Mutating an antibody Fv against a DUF503 domain-containing protein

The surface that the binder covered on its target, a DUF503 domain-containing protein from a Chloroflexota bacterium, ran across several strands, over a loop bearing an arginine and a tryptophan, and onto a helix. The binder was an antibody Fv, made of heavy chain (HC) and light chain (LC) variable domains. All structures and outcomes described here were computed predictions, unverified by experiment.

Target sequence: MVVGTCELIFQLPENHSLKGKRQVSRSIVQQIRNRFNVSVAEVAALDRWQILSIGVTCATNDSRHANEVMSKVVDFAEDHNGGAVLHQHHIEILST

Starting design: VH: QVQLVQSGAEMKKPGSSVKVSCKASGGTFNLFVVDWVRQAPGQGLEWMGGILRIFDKAKYAEKFQGRLTITADRATNTAYMELSSLRFEDTAIYYCAREDLPSFSSGPGFYWGQGTLVTVSS VL: DIVMTQSPLSLPVTPGEPASISCRSNQSLQYDPGRNYLNWYLQRPGQSPQVLIYFASNRYPGVPDRFSGSGSGTDFTLKISRVEAEDVGVYYCMQDLQNPLTFGPGTKVDIK

Predicted complex (target, then binder):
Amino acid sequence: MVVGTCELIFQLPENHSLKGKRQVSRSIVQQIRNRFNVSVAEVAALDRWQILSIGVTCATNDSRHANEVMSKVVDFAEDHNGGAVLHQHHIEILST
Amino acid sequence: QVQLVQSGAEMKKPGSSVKVSCKASGGTFNLFVVDWVRQAPGQGLEWMGGILRIFDKAKYAEKFQGRLTITADRATNTAYMELSSLRFEDTAIYYCAREDLPSFSSGPGFYWGQGTLVTVSS
Amino acid sequence: DIVMTQSPLSLPVTPGEPASISCRSNQSLQYDPGRNYLNWYLQRPGQSPQVLIYFASNRYPGVPDRFSGSGSGTDFTLKISRVEAEDVGVYYCMQDLQNPLTFGPGTKVDIK
Repeated sequence: MVVGTCELIFQLPENHSLKGKRQVSRSIVQQIRNRFNVSVAEVAALDRWQILSIGVTCATNDSRHANEVMSKVVDFAEDHNGGAVLHQHHIEILST
Repeated sequence: QVQLVQSGAEMKKPGSSVKVSCKASGGTFNLFVVDWVRQAPGQGLEWMGGILRIFDKAKYAEKFQGRLTITADRATNTAYMELSSLRFEDTAIYYCAREDLPSFSSGPGFYWGQGTLVTVSS
Repeated sequence: DIVMTQSPLSLPVTPGEPASISCRSNQSLQYDPGRNYLNWYLQRPGQSPQVLIYFASNRYPGVPDRFSGSGSGTDFTLKISRVEAEDVGVYYCMQDLQNPLTFGPGTKVDIK
């Protein structure tokens, strides 16, 4: 079994309310979930620093497929972020 | 395990400046915050400001804005605070505190330096 | 600013007895269901603060089972099921939701 992982680090605009930040997080998670066959969740939010971390995973038997899925998720997140800025991402492919 | 080691105690006169260092050992992950917190004798804890290493962005409590500067040096894994225009009420122990963000493989990390006593007297 | 209060401010204890410390904020510390940005710290005499509990109820690794945190929103509690001599010190709650970070005034736990 191969597990693909991706951590997406977003910077939120400084003038967002706490409610607005939660809506952005939920929107990003739901959009990725709707478009890709992956597990996705908010890993961290540091409101006082306008940082949002979203984790994405997939399980497959093909490392090339896992990498393709994660790369497409990154491309999608760059284009569909509700005004957040994708600052960094980290893809990791793990054999089990 | 991250360990934070701060520079030694300082004796300062009113109107001068002090610079305190906070060197991290262990851990090389750059996704963390370093906060500066002080404690006057016999009193509680007061946040002064902090720096987010991923963006190298500092933020300050309003009461220190204008006389506190927080910086970091990636080459030495050291954060600094510099407090200018010192007054008698700035006598305190100054702590650095580090918060490592959660990841897939771990929860948050919380680490404190040993503290640096700064005494302001004439 | 989020104002944090604690009660009691002084708590004399006998070893082996339970202890309970209350912390309140003037604004909700809840980001979403199940995530409250409230930490508990212990500062033993002559030492730096050390974290006991994060996110209101999670024990930090290495913290003994006798410490537990509970609560949500604006009301939080730290409990020590059986106080030991090494538990003497000042206990602080802190909100980690927004700048400026603010601490409670501290609860001094001491052997009577």

Numbering is sequential along each chain and follows no antibody scheme. At the start, target Arg48 formed salt bridges with HC Asp35, HC Glu99 and LC Asp96, while target Trp49 lay against HC Val33, Leu52 and Lys59. CDR-H3 reached across the strands. LC Tyr31 rested against the helix at target Leu18 and Arg22 and hydrogen-bonded to target Glu42. Each design was made from and compared with the working design, meaning the best so far, which was initially the starting sequence.

Design 1. The mutation was HC L52G, in CDR-H2, and the predicted hold on the target became far looser. Leucine had rested against target Trp49, and with glycine the complex could not be modelled with confidence. Glycine has no side chain to cover an indole ring and also makes a backbone more flexible, so either effect may have contributed. The leucine was kept.

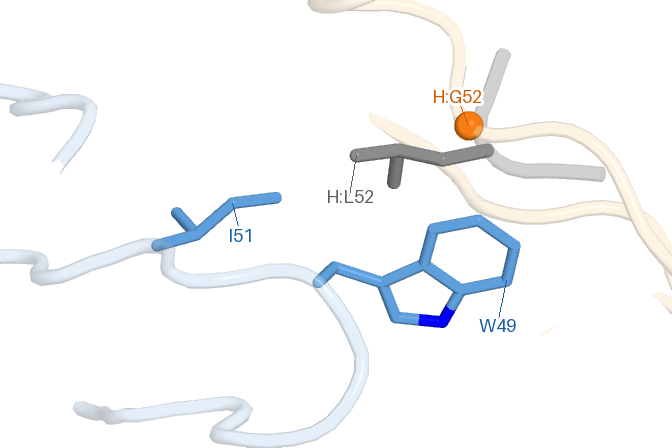
HC L52G beside target Trp49 and Ile51, with the old side chain in gray, the new residue in orange and target residues in blue. Each close-up shows one of several predicted models, with close polar atoms joined by dashes; the discussion ignores those that don't recur across predictions.

Design 2. In predicted binding, the variant combining HC F104Y and LC L97T was severely impaired. HC Phe104, in CDR-H3, had lain across target Thr5, Cys6, Glu7, Gly55 and Thr57, with its backbone hydrogen-bonded to Glu7. LC Leu97, in CDR-L3, had met target Leu18. No reliable placement emerged for the variant. Both mutations put a hydroxyl where a nonpolar side chain had been, which can be costly on burial, but their effects could not be separated. Neither was carried forward.

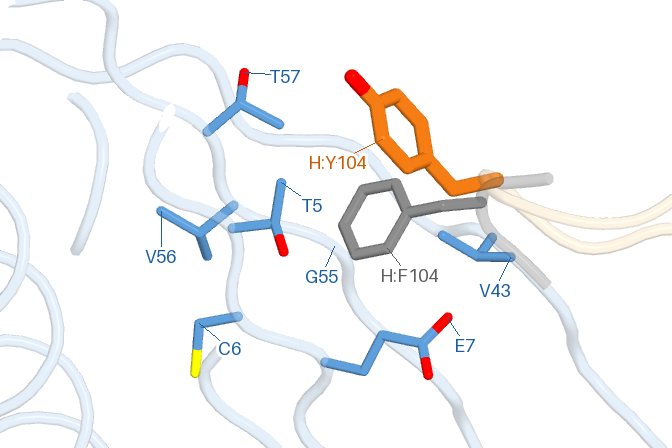
HC F104Y, overlaid on the earlier design's pose, with target Thr5, Cys6, Glu7, Val43, Gly55, Val56 and Thr57.

Design 3. HC S105F, in CDR-H3, seemed to help binding in the model. Serine had made no lasting contact with the target, whereas phenylalanine settled against target Leu94. A close approach of like charges, LC Asp32 and target Glu42, also disappeared. The likeliest source of the gain was that the ring covered hydrophobic surface beyond the reach of serine. This became the working design.

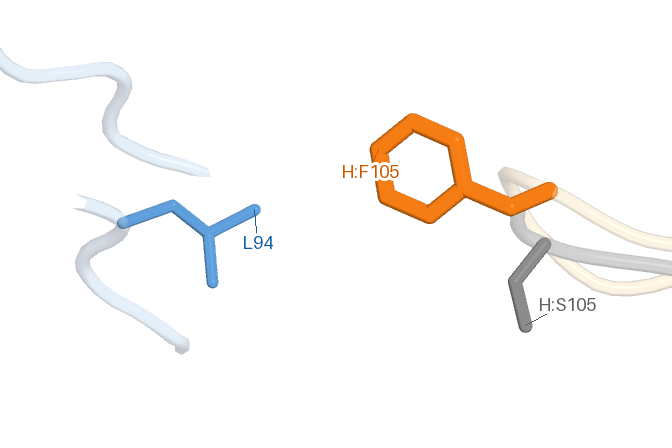
HC S105F with target Leu94.

Design 4. With HC L31N, in CDR-H1, the computed hold was looser. Leucine had leaned on target Ile9, while asparagine only grazed target Ile9 and Gln88. HC Leu101 also lost contact with target Ala44. In this background, exchanging a hydrophobic side chain for an amide apparently gave up packing with nothing to compensate. The working design stayed as it was.

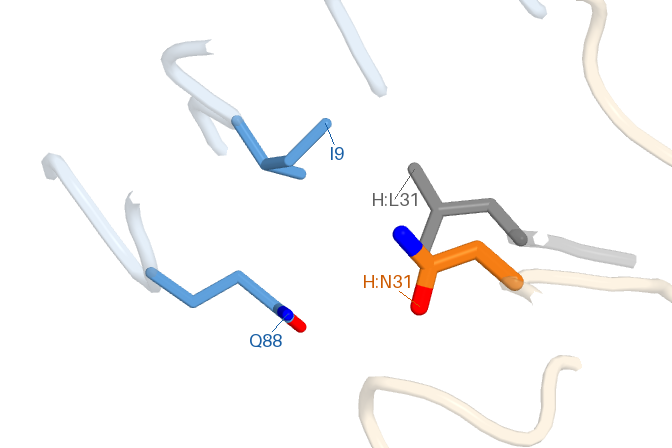
HC L31N with target Ile9 and Gln88.

Design 5. Modelled binding of the LC Q30L variant was greatly impaired. This CDR-L1 glutamine had only brushed target Leu18, and leucine found no stable partner, so the direct contacts explained little. However, the adjacent LC Tyr31 lost its hydrogen bonds to target Arg22 and Glu42, and the HC Phe104 backbone lost its bond to target Glu7. Glutamine may have helped shape the loop that presented the tyrosine, and it was retained.

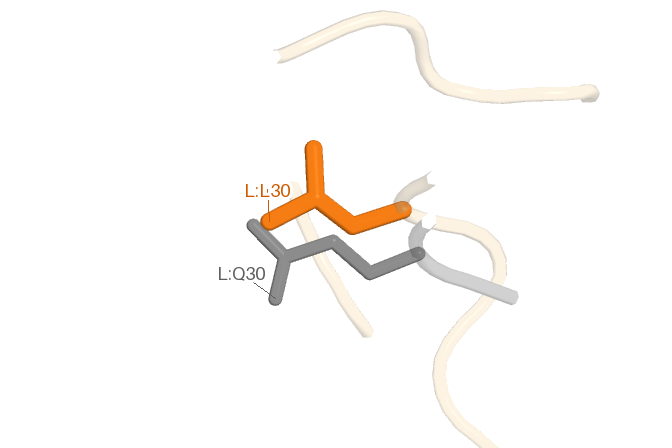
LC Q30L, with no target residue near enough to be drawn.

Design 6. HC F104L appeared to strengthen predicted binding. Phenylalanine had spread over target Thr5 to Glu7 and Gly55 to Thr57. Leucine kept the backbone hydrogen bond to target Glu7, still touched Glu7 and Gly55, and added Val43, although HC Leu52 drew away from target Ile51. The smaller, branched side chain may have fitted the strands more comfortably, a reminder that touching more residues need not mean a better fit. The mutation joined HC S105F in the working design.

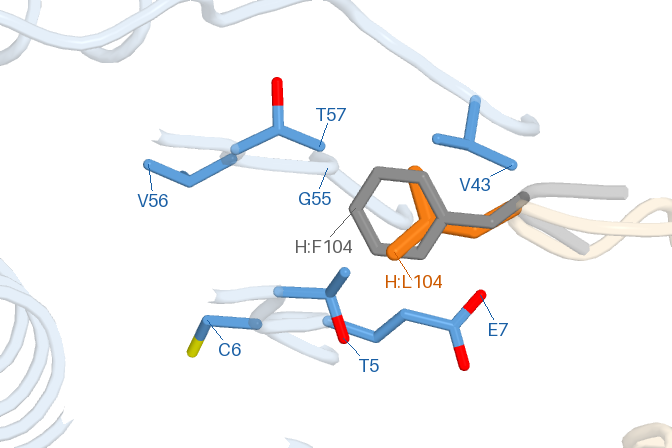
HC F104L with target Thr5, Cys6, Glu7, Val43, Gly55, Val56 and Thr57.

Design 7. The mutation was HC P102E, in CDR-H3, and the expected grip was much looser. Proline had sat against target Ala44, and the glutamate variant could not be positioned reliably. Proline restricts the backbone and offers a compact nonpolar surface. Glutamate probably relaxed the loop while bringing a charge to a spot poorly suited to it. The mutation was dropped.

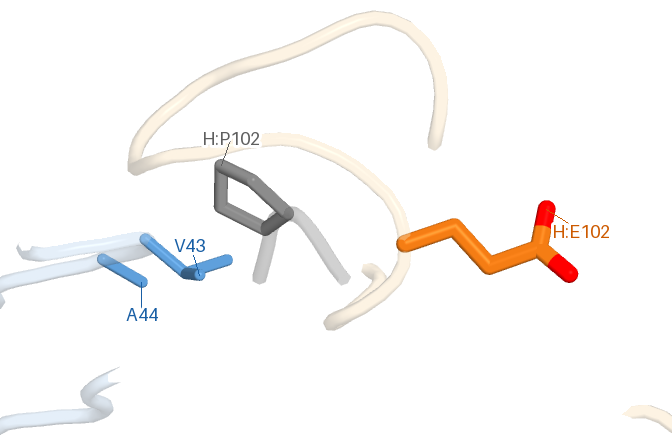
HC P102E, overlaid on the earlier design's pose, with target Val43 and Ala44.

Design 8. As for predicted binding, the HC K57T variant was heavily impaired. This CDR-H2 lysine had paired with target Glu14 and lain along target Trp49, a dual role suited to a charged tip on a long hydrocarbon stem. Threonine lost the salt bridge and scarcely reached the tryptophan. Farther away, LC Tyr31 parted from target Glu42 and LC Leu97 from target Leu18, while LC Asp32 gained contact with target Arg22. Losing both charge and reach plausibly accounted for the decline, and lysine stayed.

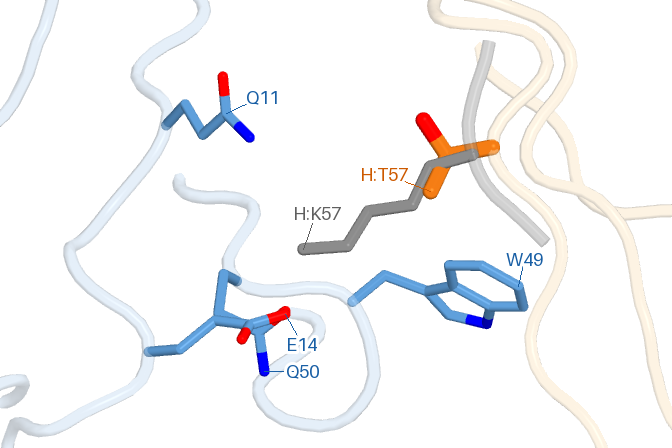
HC K57T with target Gln11, Glu14, Trp49 and Gln50.

Design 9. HC I54R, in CDR-H2, seemed to hurt modelled binding. Isoleucine had fitted against target His87 and Gln88, but arginine made no persistent contact. HC Leu52 regained target Ile51, which evidently did not make up the difference. The site appeared to suit a compact hydrophobic group better than a long, charged one without a partner. The mutation was not kept.

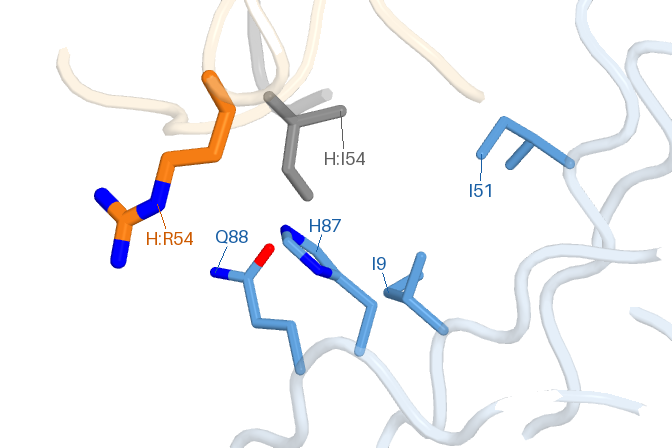
HC I54R with target Ile9, Ile51, His87 and Gln88.

Design 10. With HC K57L, the predicted hold was looser. Leucine preserved the packing against target Trp49 but could not pair with target Glu14. LC Tyr31 again lost target Glu42, while HC Leu52 gained target Ile51 and LC Asp32 formed a salt bridge with target Arg26. The setback was smaller than with threonine, suggesting that both the stem and the charge of lysine mattered and that leucine replaced only the stem. Lysine remained.

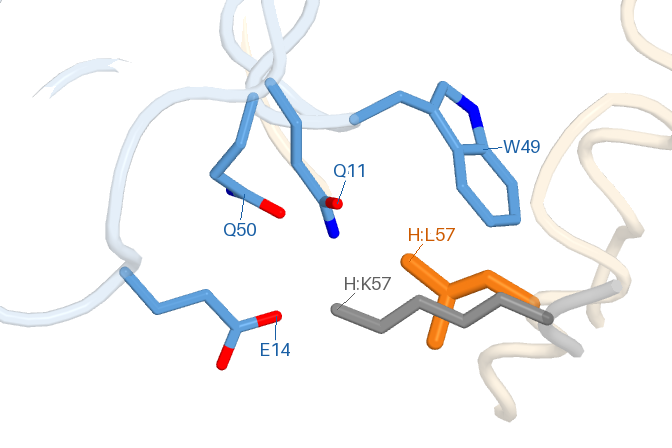
HC K57L with target Gln11, Glu14, Trp49 and Gln50.

Design 11. Computed binding of the variant carrying HC F29S and HC L31N, both in CDR-H1, was improved. HC position 29 had no regular target contact before or after. At HC position 31, packing against target Ile9 gave way to glancing contact with Ile9 and Ile51. The gains lay elsewhere: HC Leu52 met target Ile51, HC Ile54 met target Ile9, and LC Tyr37 met target Leu46, though HC Leu104 left target Val43. The loops may have resettled to allow this packing. HC L31N alone had fared worse in design 4, but that was before HC F104L, so neither mutation could be given sole credit. Both entered the working design.

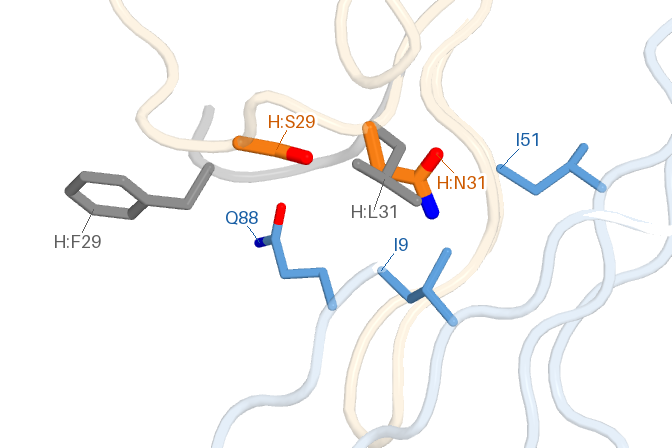
HC L31N and HC F29S with target Ile9, Ile51 and Gln88.

Design 12. The reversion HC L104F appeared to weaken predicted binding. By then, leucine's only firm contact was target Gly55. Phenylalanine added target Thr5, Cys6, Val56 and Thr57, yet LC Tyr31 lost its hydrogen bond and packing with target Glu42. The outcome agreed with design 6, and the larger ring may have won local contact at the expense of the overall fit. Leucine was retained.

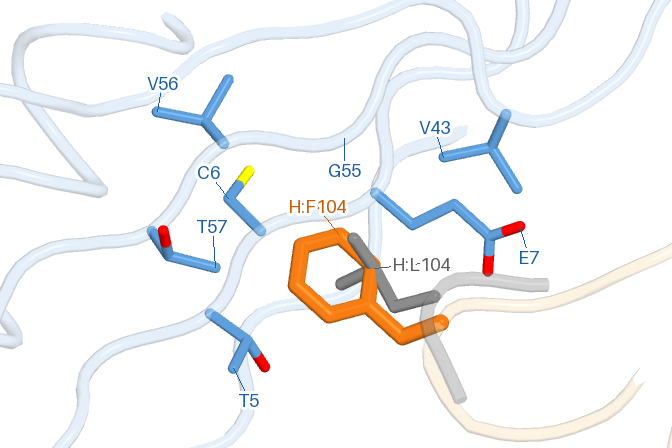
HC L104F with target Thr5, Cys6, Glu7, Val43, Gly55, Val56 and Thr57.

Design 13. The mutation was LC D96N, in CDR-L3, and the modelled hold was neither clearly tighter nor looser. Aspartate's salt bridge with target Arg48 vanished, and asparagine only skimmed target Leu46 and Arg48. HC Asp35 and Glu99 still engaged that arginine, which probably made the LC charge dispensable. The working design kept aspartate.

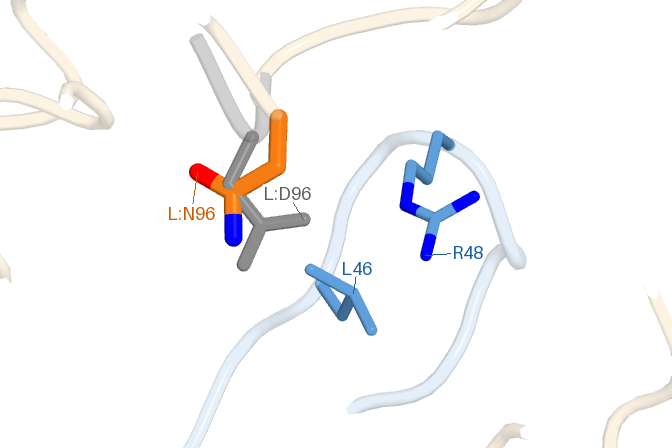
LC D96N with target Leu46 and Arg48.

Design 14. In expected binding, the HC S103R variant was impaired. This CDR-H3 serine had lightly touched target Glu7 and Val43, and arginine formed a salt bridge with Glu7. Meanwhile, HC Phe105 lost target Leu94 and LC Tyr37 lost target Leu46. Charged groups must shed water to pair, and the new bridge was apparently worth less than the lost hydrophobic packing. Serine stayed.

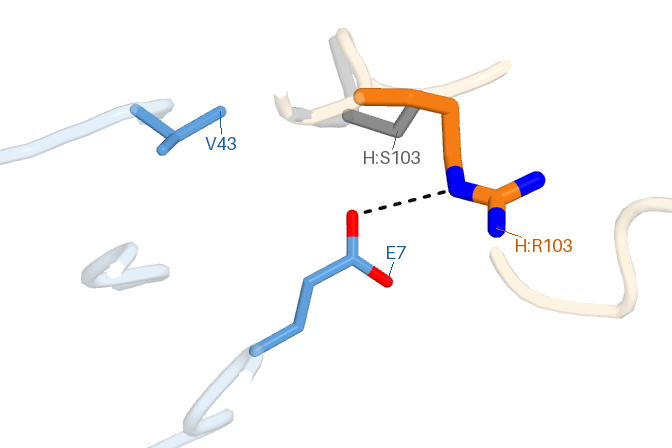
HC S103R with target Glu7 and Val43.

Design 15. HC I51V together with HC A58S seemed to matter little for predicted binding. Both CDR-H2 positions lay at the fringe of target Trp49 before and after. These were modest changes in size at marginal contacts, which may explain why the pair was tolerated. Neither was adopted.

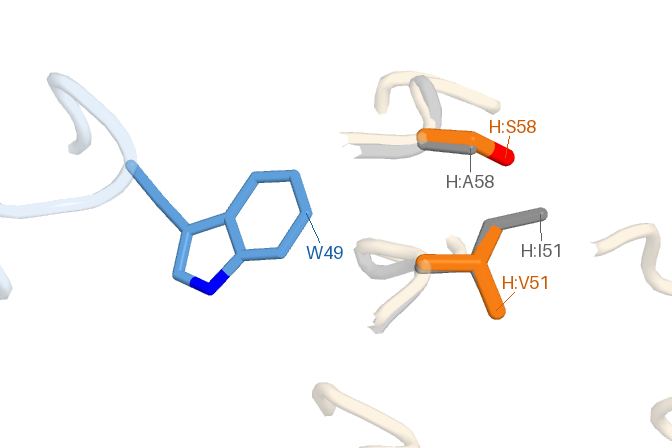
HC I51V and HC A58S with target Trp49.

The best design overall was design 11, carrying HC F29S, L31N, F104L and S105F with an unchanged LC. It was predicted to bind far better than the starting design, and its interface was modelled with confidence.

Final design: VH: QVQLVQSGAEMKKPGSSVKVSCKASGGTSNNFVVDWVRQAPGQGLEWMGGILRIFDKAKYAEKFQGRLTITADRATNTAYMELSSLRFEDTAIYYCAREDLPSLFSGPGFYWGQGTLVTVSS VL: DIVMTQSPLSLPVTPGEPASISCRSNQSLQYDPGRNYLNWYLQRPGQSPQVLIYFASNRYPGVPDRFSGSGSGTDFTLKISRVEAEDVGVYYCMQDLQNPLTFGPGTKVDIK

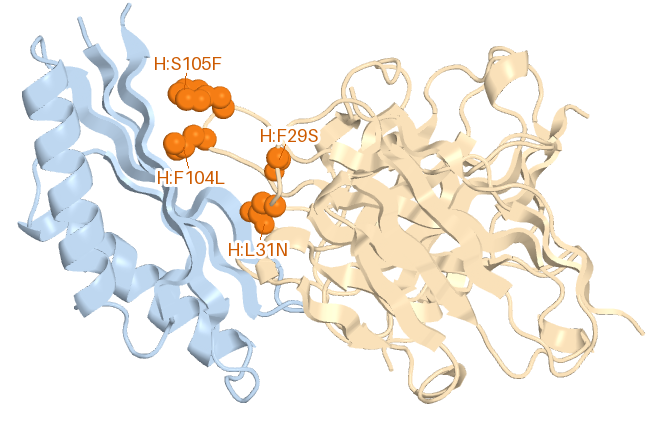
The whole final complex, with the target in pale blue, the binder in pale orange and side chains that differ from the start as orange spheres.

Taken together, the predictions favored a binder that enclosed target Arg48 and Trp49. The arginine was met by acidic HC Asp35 and Glu99, along with LC Asn99 and Leu101, while the charge at LC position 96 appeared optional. The tryptophan was best served by nonpolar bulk at HC Leu52 and by HC Lys57, which also reached target Glu14. Over the strands, the predictions favored hydrophobic side chains: isoleucine at HC 54, proline at HC 102, leucine over phenylalanine at HC 104, and phenylalanine at HC 105. In CDR-H1, HC Ser29 and Asn31 were favored as a pair. On the helix side, the preference was for retaining LC Gln30 and the hydrogen bond from LC Tyr31 to target Glu42, which several poorer designs lost.

The predictions disfavored stripping side chains from around target Trp49, putting charges at the nonpolar contacts of HC 54 and 102, and gaining a salt bridge at the cost of existing packing.